# A nanobody against a fungal lipocalin-like protein

The target was a lipocalin-like domain-containing protein from Aspergillaceae.

Target sequence: MGSQHDIEQALLGSWSLLEFRSQLQDGGEMFPMGKGARGIINYNPNGRMSVQLQPAVIKKVKETVNDLLAYTGRYSVETKSDGSVMVKHHLELCSWPEEDGSYQSRKVELFENQLVLSSPAPLNVEGIAQRIVLRWQKIE

Starting nanobody, numbered sequentially: EVQLQASGGGLVQAGGSLRLSCAASRSDIILLTMGWYRQAPGKQRELVASIILSLETRYPDSVKGRFAISRDNAENTVYLQMNSLKPEDTAVYYCNTLTPFEKQFWGQGTQVTVSS

Co-folded model of the target and the binder:
């Protein structure tokens, strides 16, 4: 794992979504936005970020419900005592307005030209643990 | 914040059927993971059905083949069809959602009582 500065530099730029999945406690997987989901996330040197996520087109679901999930705001990077790296997004403007002012934390993993952003800890929903994992590819 | 309202519970004889409804306050429930849970006296709350965007569903073995979750996006409602009910299905049933921002919201419970 590189230094916090190295991680901050590696995040800079634009990334396109390869996969949005939910990893379940039993080893199974689900795809909350479908396997064909698309997205772009941007990290800028001025400390601001943006993300746009589009669910996959599903023929059984009317097109009017395939809304874009999007937000903009600030971000910061923090290295935890165990060496893991987190990015924290402070949402300033969200397509879900009730999320304005909220925070989203993601564990950061980098290798080659890919970025993995995942839930920092499993979300325990009454004994059913799951973790959201987003895999991104750097846009040249 | 998502507000959920569960309804449809009641008293039914073993072998009978009930359909539970969970109406959500958001019009775009397609982005939500929706689930039904139940809690019997003295037991922990357990998942009985879940559904996501792709209409993928999950069930524990105890209800598989007897319970079916479905979603009506136009009505912002998720249903649980419960068939071949057994006394062991007696519980308070709750609907739940998980948002894309990893926030959970729960509906009020609805009592299901299955008499022998």

All structures and changes in binding described here were computed predictions, not measurements.

## CDR3 at the interface

The first variant combined Pro100Lys with Gln104His in CDR3 and was predicted to bind far worse than the start. Pro100 had rested against target Leu69 and Trp96, and the binder's Gln104 against target Val125. The variant could not be placed reliably on the target. A charged lysine may have suited the proline's nonpolar surroundings poorly, but neither mutation was tested alone.

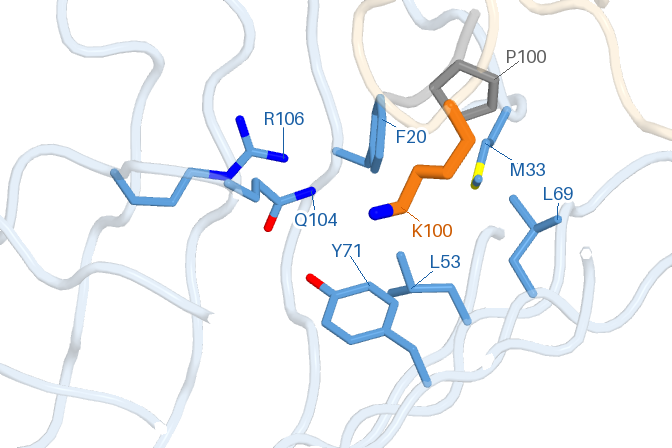
Pro100Lys, with the old side chain in gray, the new one in orange and target residues, including Phe20, Leu69 and Tyr71, in blue. Dashes in these pictures mark polar contacts in a single prediction; the text goes by what most predictions agree on, which may be fewer bonds.

Thr99Pro, also in CDR3, was predicted to diminish binding. Threonine had leaned on target Trp96, whereas proline found no lasting partner. Binder Leu31 and Leu32 left that tryptophan as Ile29 reached it, so proline's constrained backbone may have disturbed the fit of both loops.

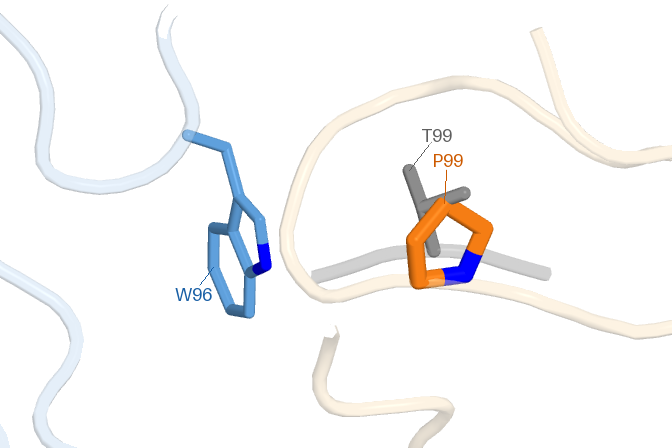
Thr99Pro beside target Trp96.

## CDR1 and target Trp96

Leu32Ile in CDR1, paired with Lys103Leu in CDR3, left predicted binding about the same. The nanobody shifted, and residue 32 moved from target Trp96 to Phe20, Pro32 and Met33. Leu103 only grazed target Glu99, with which the lysine had formed a salt bridge. New nonpolar packing may have offset the lost charge pair.

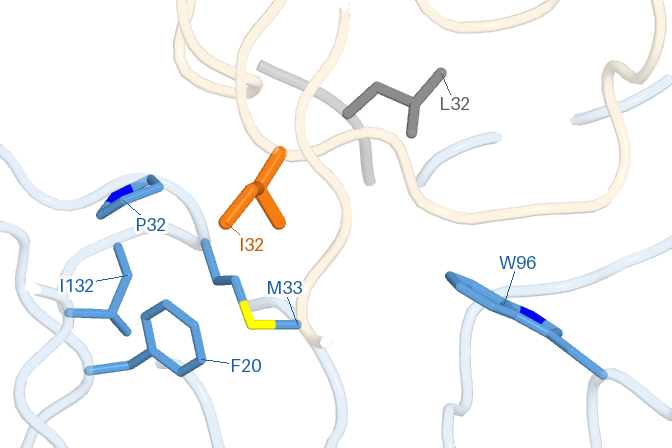
Leu32Ile among target Phe20, Pro32, Met33 and Trp96.

Arg26Ile in CDR1 with Ser54Leu in CDR2 made little difference to predicted binding. Isoleucine kept arginine's contact with target Trp96 but gave up its salt bridge to Glu98. Ser54 had only brushed target Phe31 and Ile58, and leucine made no consistent contact. The salt bridge appeared dispensable in this combination.

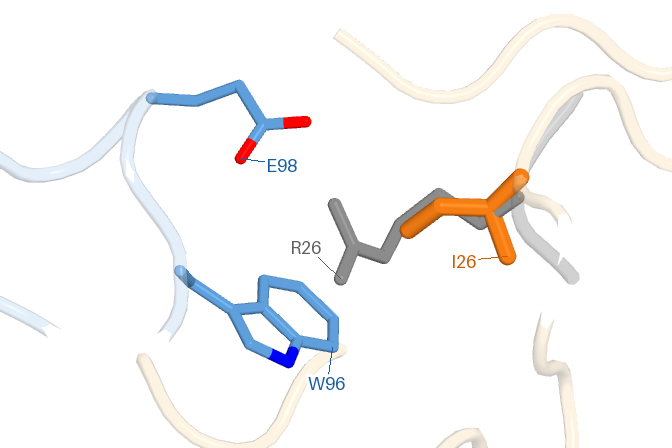
Arg26Ile near target Trp96 and Glu98.

With Leu31Met in CDR1, the nanobody was predicted to bind about as well as before. The flexible methionine lay against target Pro55, Asp67, Leu68 and Leu69 instead of Trp96, apparently an even exchange. The starting design remained the incumbent.

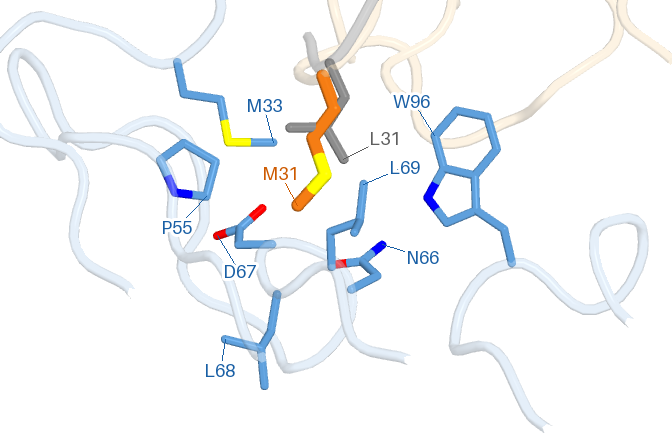
Leu31Met with target Pro55, Asp67, Leu68, Leu69 and Trp96.

## The pocket around binder residue 101

Phe101Trp in CDR3 had no clear effect on predicted binding. Phenylalanine had occupied a largely hydrophobic pocket formed by target Leu69, Tyr71, Leu91, Cys94, Trp96, Glu99 and Gln104. Tryptophan kept most of these contacts and the backbone hydrogen bond to target Gln104, but no longer packed against that residue or Leu69. The larger ring seemed tolerated without being useful.

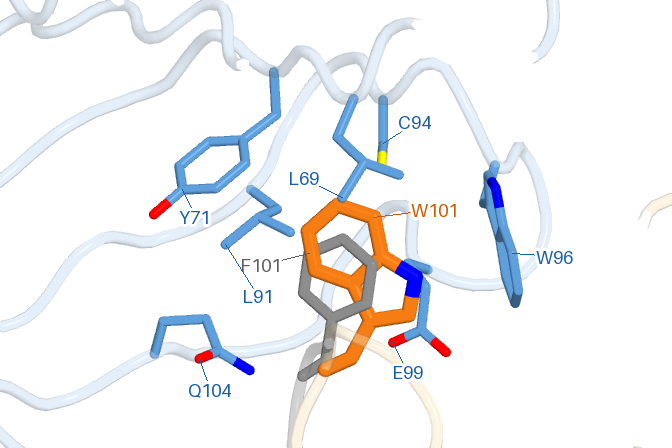
Phe101Trp amid target Leu69, Tyr71, Leu91, Cys94 and Trp96.

Phe101Met was predicted to boost binding, and this variant became the incumbent. Methionine retained only target Leu69, Tyr71, Leu91 and Glu99, so the local contacts did not explain the gain. The nanobody also repositioned: binder Ile29 met target Trp96 as binder Arg26, Leu31 and Leu32 left it, and binder Ile30 reached target Met33 and Pro55. The benefit may have come from this reseating of CDR1.

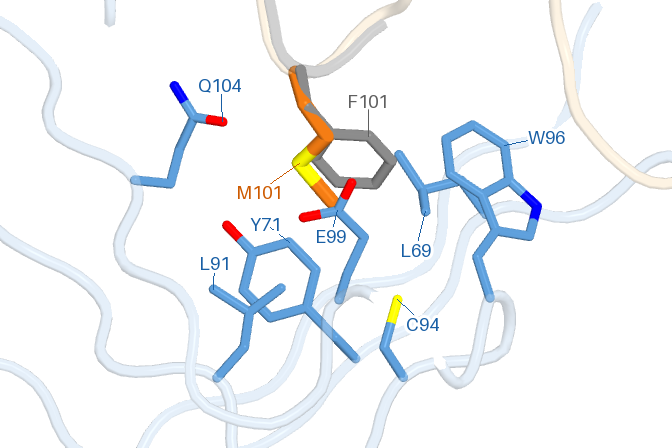
Phe101Met amid target Leu69, Tyr71, Leu91, Trp96 and Glu99.

## Target Pro32, Glu126 and the surrounding surface

Thr33Ser in CDR1 left predicted binding essentially unchanged and was not retained. Neither side chain held a steady target contact, although binder Asp28 gained one with target Asn66.

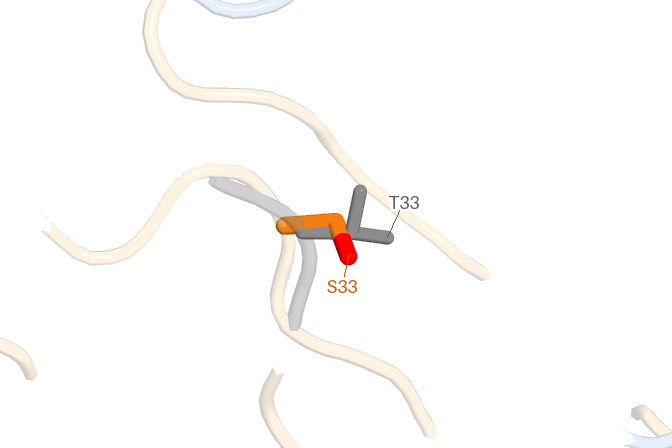
Thr33Ser, with no target residue near enough to be drawn.

Ile52Leu in CDR2, together with the reversion Met101Phe, was predicted to bind better, and both were carried forward. Leucine touched target Met30 and Pro32 just as isoleucine had, while phenylalanine recovered target Cys94, Trp96 and Gln104. New hydrogen bonds joined the backbones of binder Ser54 and target Pro32, and linked binder Glu56 to the backbone of target Phe31. This incumbent differed from the start only by Ile52Leu, suggesting that leucine, branched farther from the backbone, helped CDR2 settle against the target loop.

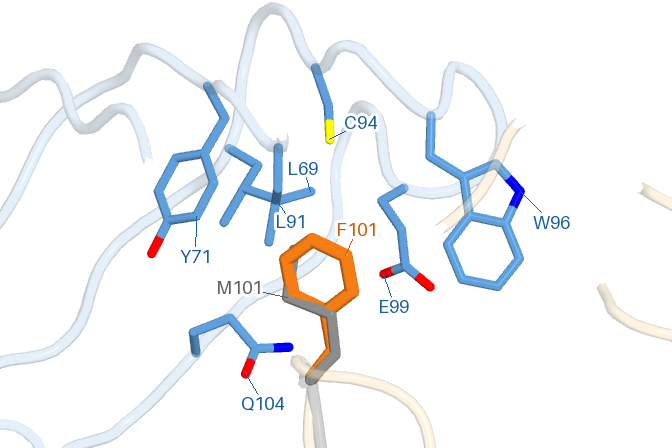
Met101Phe with target Tyr71, Cys94, Trp96 and Gln104.

Thr33Ser returned alongside Leu52Asn, and the pair was predicted to boost binding, giving a new incumbent. Where Thr33 had scarcely reached target Glu126, serine packed against it and formed a hydrogen bond. Asn52 kept target Pro32 but lost Met30, and framework Leu47 gained target Gly127. A small hydroxyl donor is a plausible partner for glutamate, but Thr33Ser had been neutral in an earlier background, so the gain could not be assigned to either mutation.

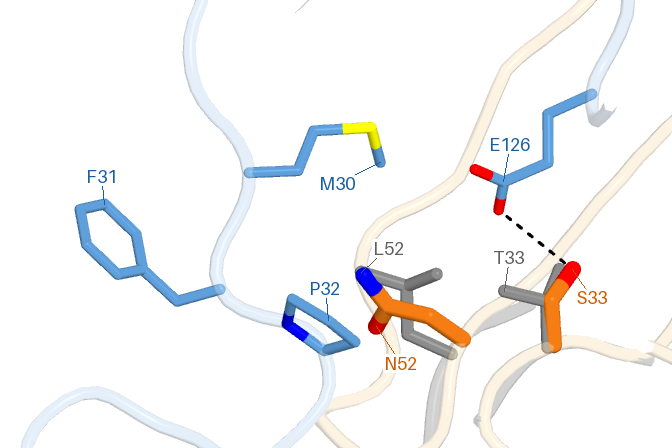
Leu52Asn and Thr33Ser with target Met30, Phe31, Pro32 and Glu126.

A variant carrying Asn52Thr and Pro100Phe was predicted to bind worse. Thr52 touched target Met30 as well as Pro32, and Phe100 added target Phe20, Leu53 and Trp96 to proline's contact with Leu69. Binder Ser33, however, lost its packing against target Glu126, and binder Arg58 lost its hydrogen bond to that residue's backbone. Added bulk in one place may have compromised the fit elsewhere.

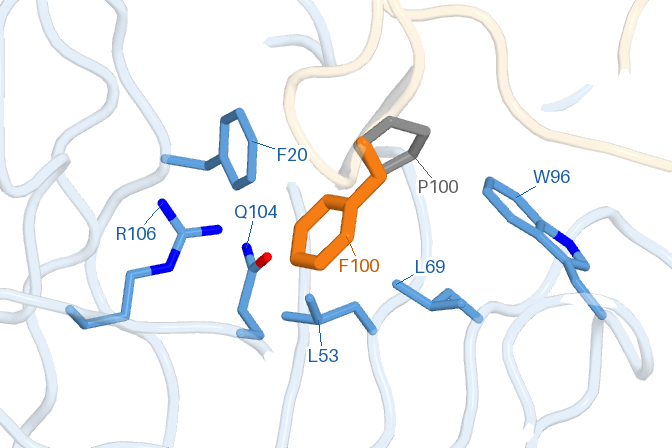
Pro100Phe near target Phe20, Leu53, Leu69 and Trp96.

Ser33Asn alone was predicted to diminish binding. Asparagine still hydrogen-bonded to target Glu126 but no longer packed against it. Other binder residues gained contacts with that glutamate, while contacts with target Val125, Gly127 and Ile128 were lost. The longer amide probably fitted this loop less snugly than serine.

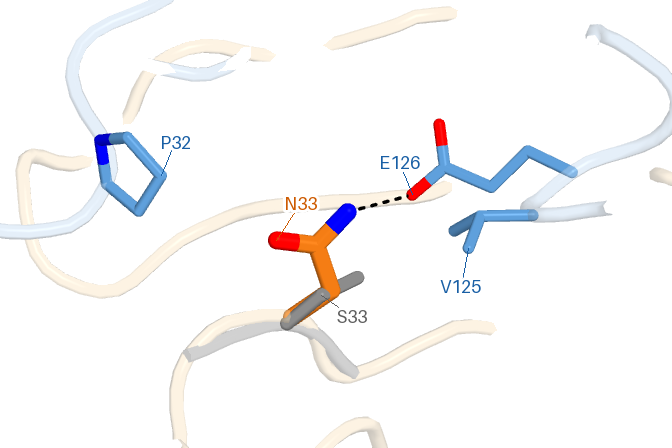
Ser33Asn beside target Pro32, Val125 and Glu126.

## CDR2 and its neighboring loops

Combining Ile29Phe in CDR1 with Arg58Met in CDR2 gave a variant predicted to bind worse. Either residue at position 29 lay against target Trp96. Arg58 had spanned target Met30 and Ile128 while hydrogen-bonding to the Glu126 backbone; methionine, which cannot donate that bond, kept only Met30. Losing this link between target segments was a plausible cause, though a cost from Phe29 could not be excluded.

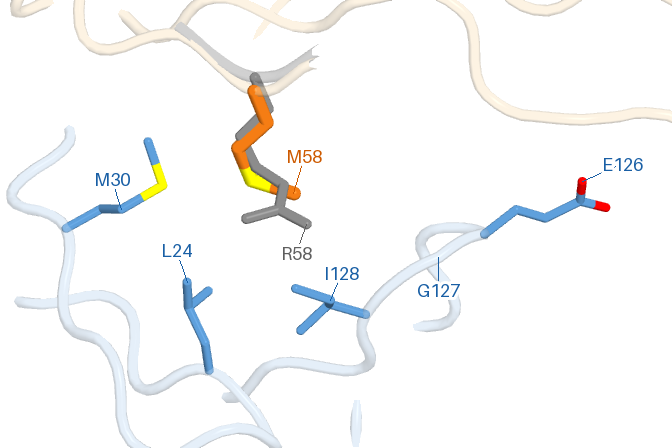
Arg58Met with target Met30, Glu126, Gly127 and Ile128.

Asn52Asp with Glu102Asp in CDR3 was predicted to diminish binding sharply. The nanobody shifted, and Asp52 touched target Phe31 as well as Pro32. The shorter acid at 102 kept target Leu123 but exchanged a hydrogen bond to Ser119 for a salt bridge to Arg106. Binder Ser33, Tyr37 and Leu47 lost contacts with target Glu126, although binder Arg45 gained a salt bridge to it. The new charge pairs apparently could not repay the altered fit or the placement of a charge beside nonpolar residues.

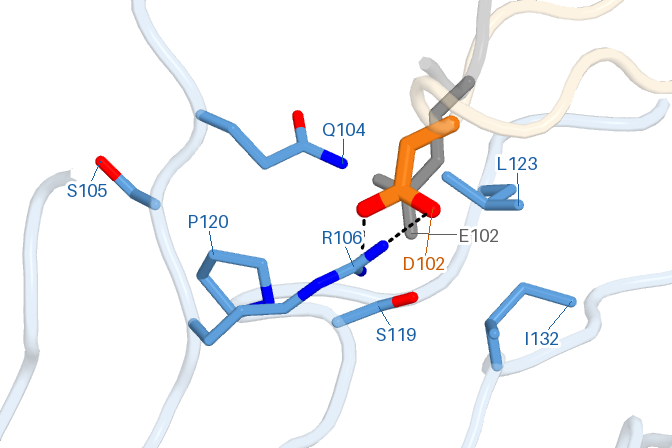
Glu102Asp near target Arg106, Ser119 and Leu123.

With Arg58Lys and the CDR3 mutation Leu98Phe, the nanobody was predicted to bind worse. Phe98 extended leucine's contact with target Val125 to Leu123 and Ile132. Lysine, like methionine before it, held target Met30 but lost Ile128 and the hydrogen bond to the Glu126 backbone. Positive charge alone seemed insufficient to replace arginine, although both tests included a second mutation.

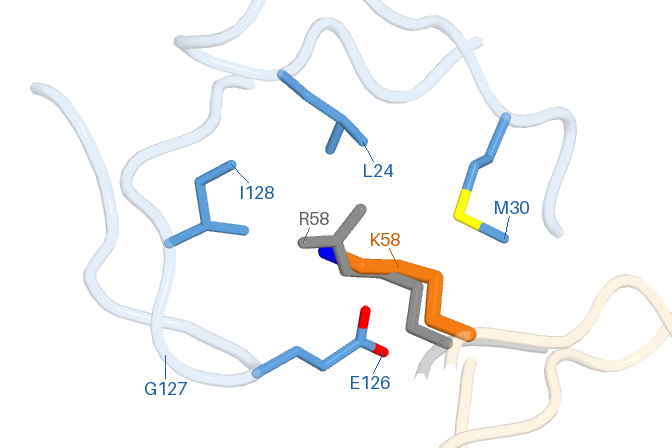
Arg58Lys with target Met30, Glu126 and Ile128.

Leu53Pro in CDR2 was predicted to diminish binding greatly. The binder's leucine had packed against target Pro55 and shared a backbone hydrogen bond with target Pro32. Proline merely touched Pro32, and the nanobody moved, rearranging its CDR1 contacts. Proline lacks a backbone amide hydrogen and restricts loop shape, either of which could explain the lost bond.

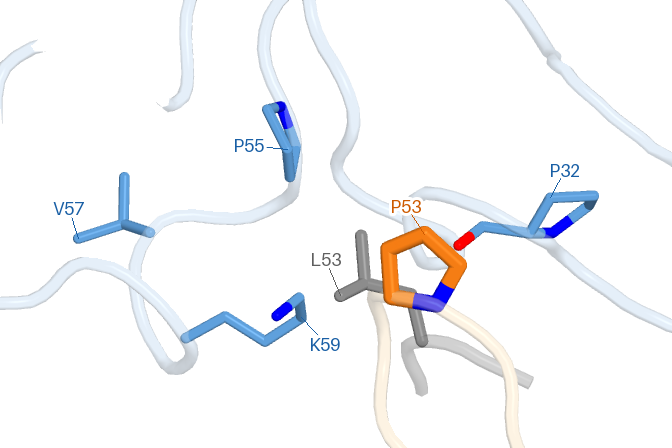
Leu53Pro near target Pro32, Pro55, Val57 and Lys59.

Ser33Gln in CDR1 plus Glu56Phe in CDR2 yielded a variant predicted to bind much worse. Glutamine only skimmed target Val125 and Glu126, losing serine's hydrogen bond. Phe56 stayed against target Met30 but lost glutamate's packing on Phe31 and hydrogen bond to its backbone. Removing polar anchors on both target loops probably outweighed the new bonds from binder Ser50 and Arg58 to target Glu126.

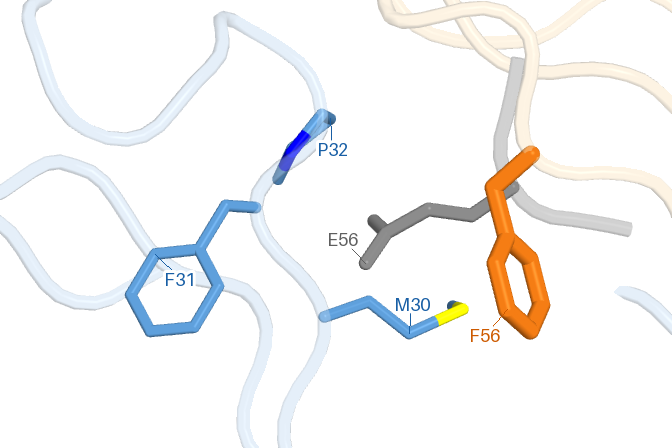
Glu56Phe beside target Met30, Phe31 and Pro32.

## The whole interface

The best design carried Thr33Ser and Ile52Asn relative to the start. It was predicted to bind far better than the starting nanobody, and its interface was modelled with confidence.

Final sequence: EVQLQASGGGLVQAGGSLRLSCAASRSDIILLSMGWYRQAPGKQRELVASINLSLETRYPDSVKGRFAISRDNAENTVYLQMNSLKPEDTAVYYCNTLTPFEKQFWGQGTQVTVSS

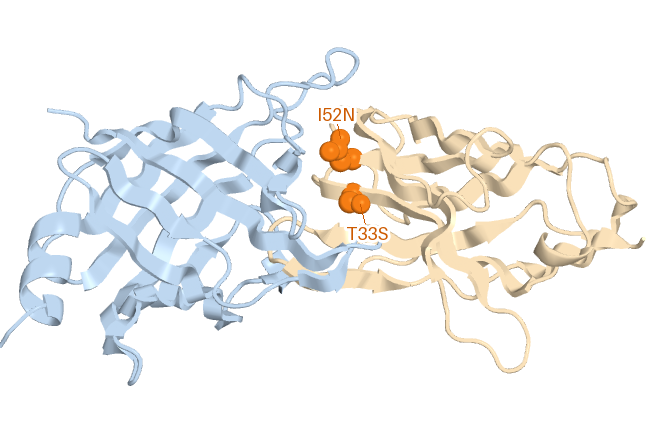
The final complex, with the target in pale blue, the binder in pale orange and side chains that differ from the start as orange spheres.

The predictions favored a hydrophobic side chain at binder position 101, in the pocket around target Tyr71 and Leu91. Phenylalanine, methionine and tryptophan were all accommodated. Binder Ile29, Ile30, Leu32, Thr99 and Pro100 supplied further packing, while positions 26, 31, 32 and 103 tolerated the nonpolar replacements tried.

They also favored well-placed hydrogen bonds to two target loops. At target Phe31 and Pro32, this meant backbone pairing through binder Leu53 and Ser54, supported by Glu56, with asparagine or leucine at 52. At target Glu126, it meant a small serine at binder position 33, framework Tyr37 and the long reach of Arg58. Nearby, binder Glu102 bonded to target Ser119.

The predictions argued against proline at 53 or 99 and longer amides at 33. With less certainty, because the mutations came in pairs, they also disfavored lysine or phenylalanine at 100, aspartate at 52 or 102, and replacement of Glu56 or Arg58. Extra packing or a new salt bridge generally failed to improve predicted binding when it came at the expense of the fit to those two loops.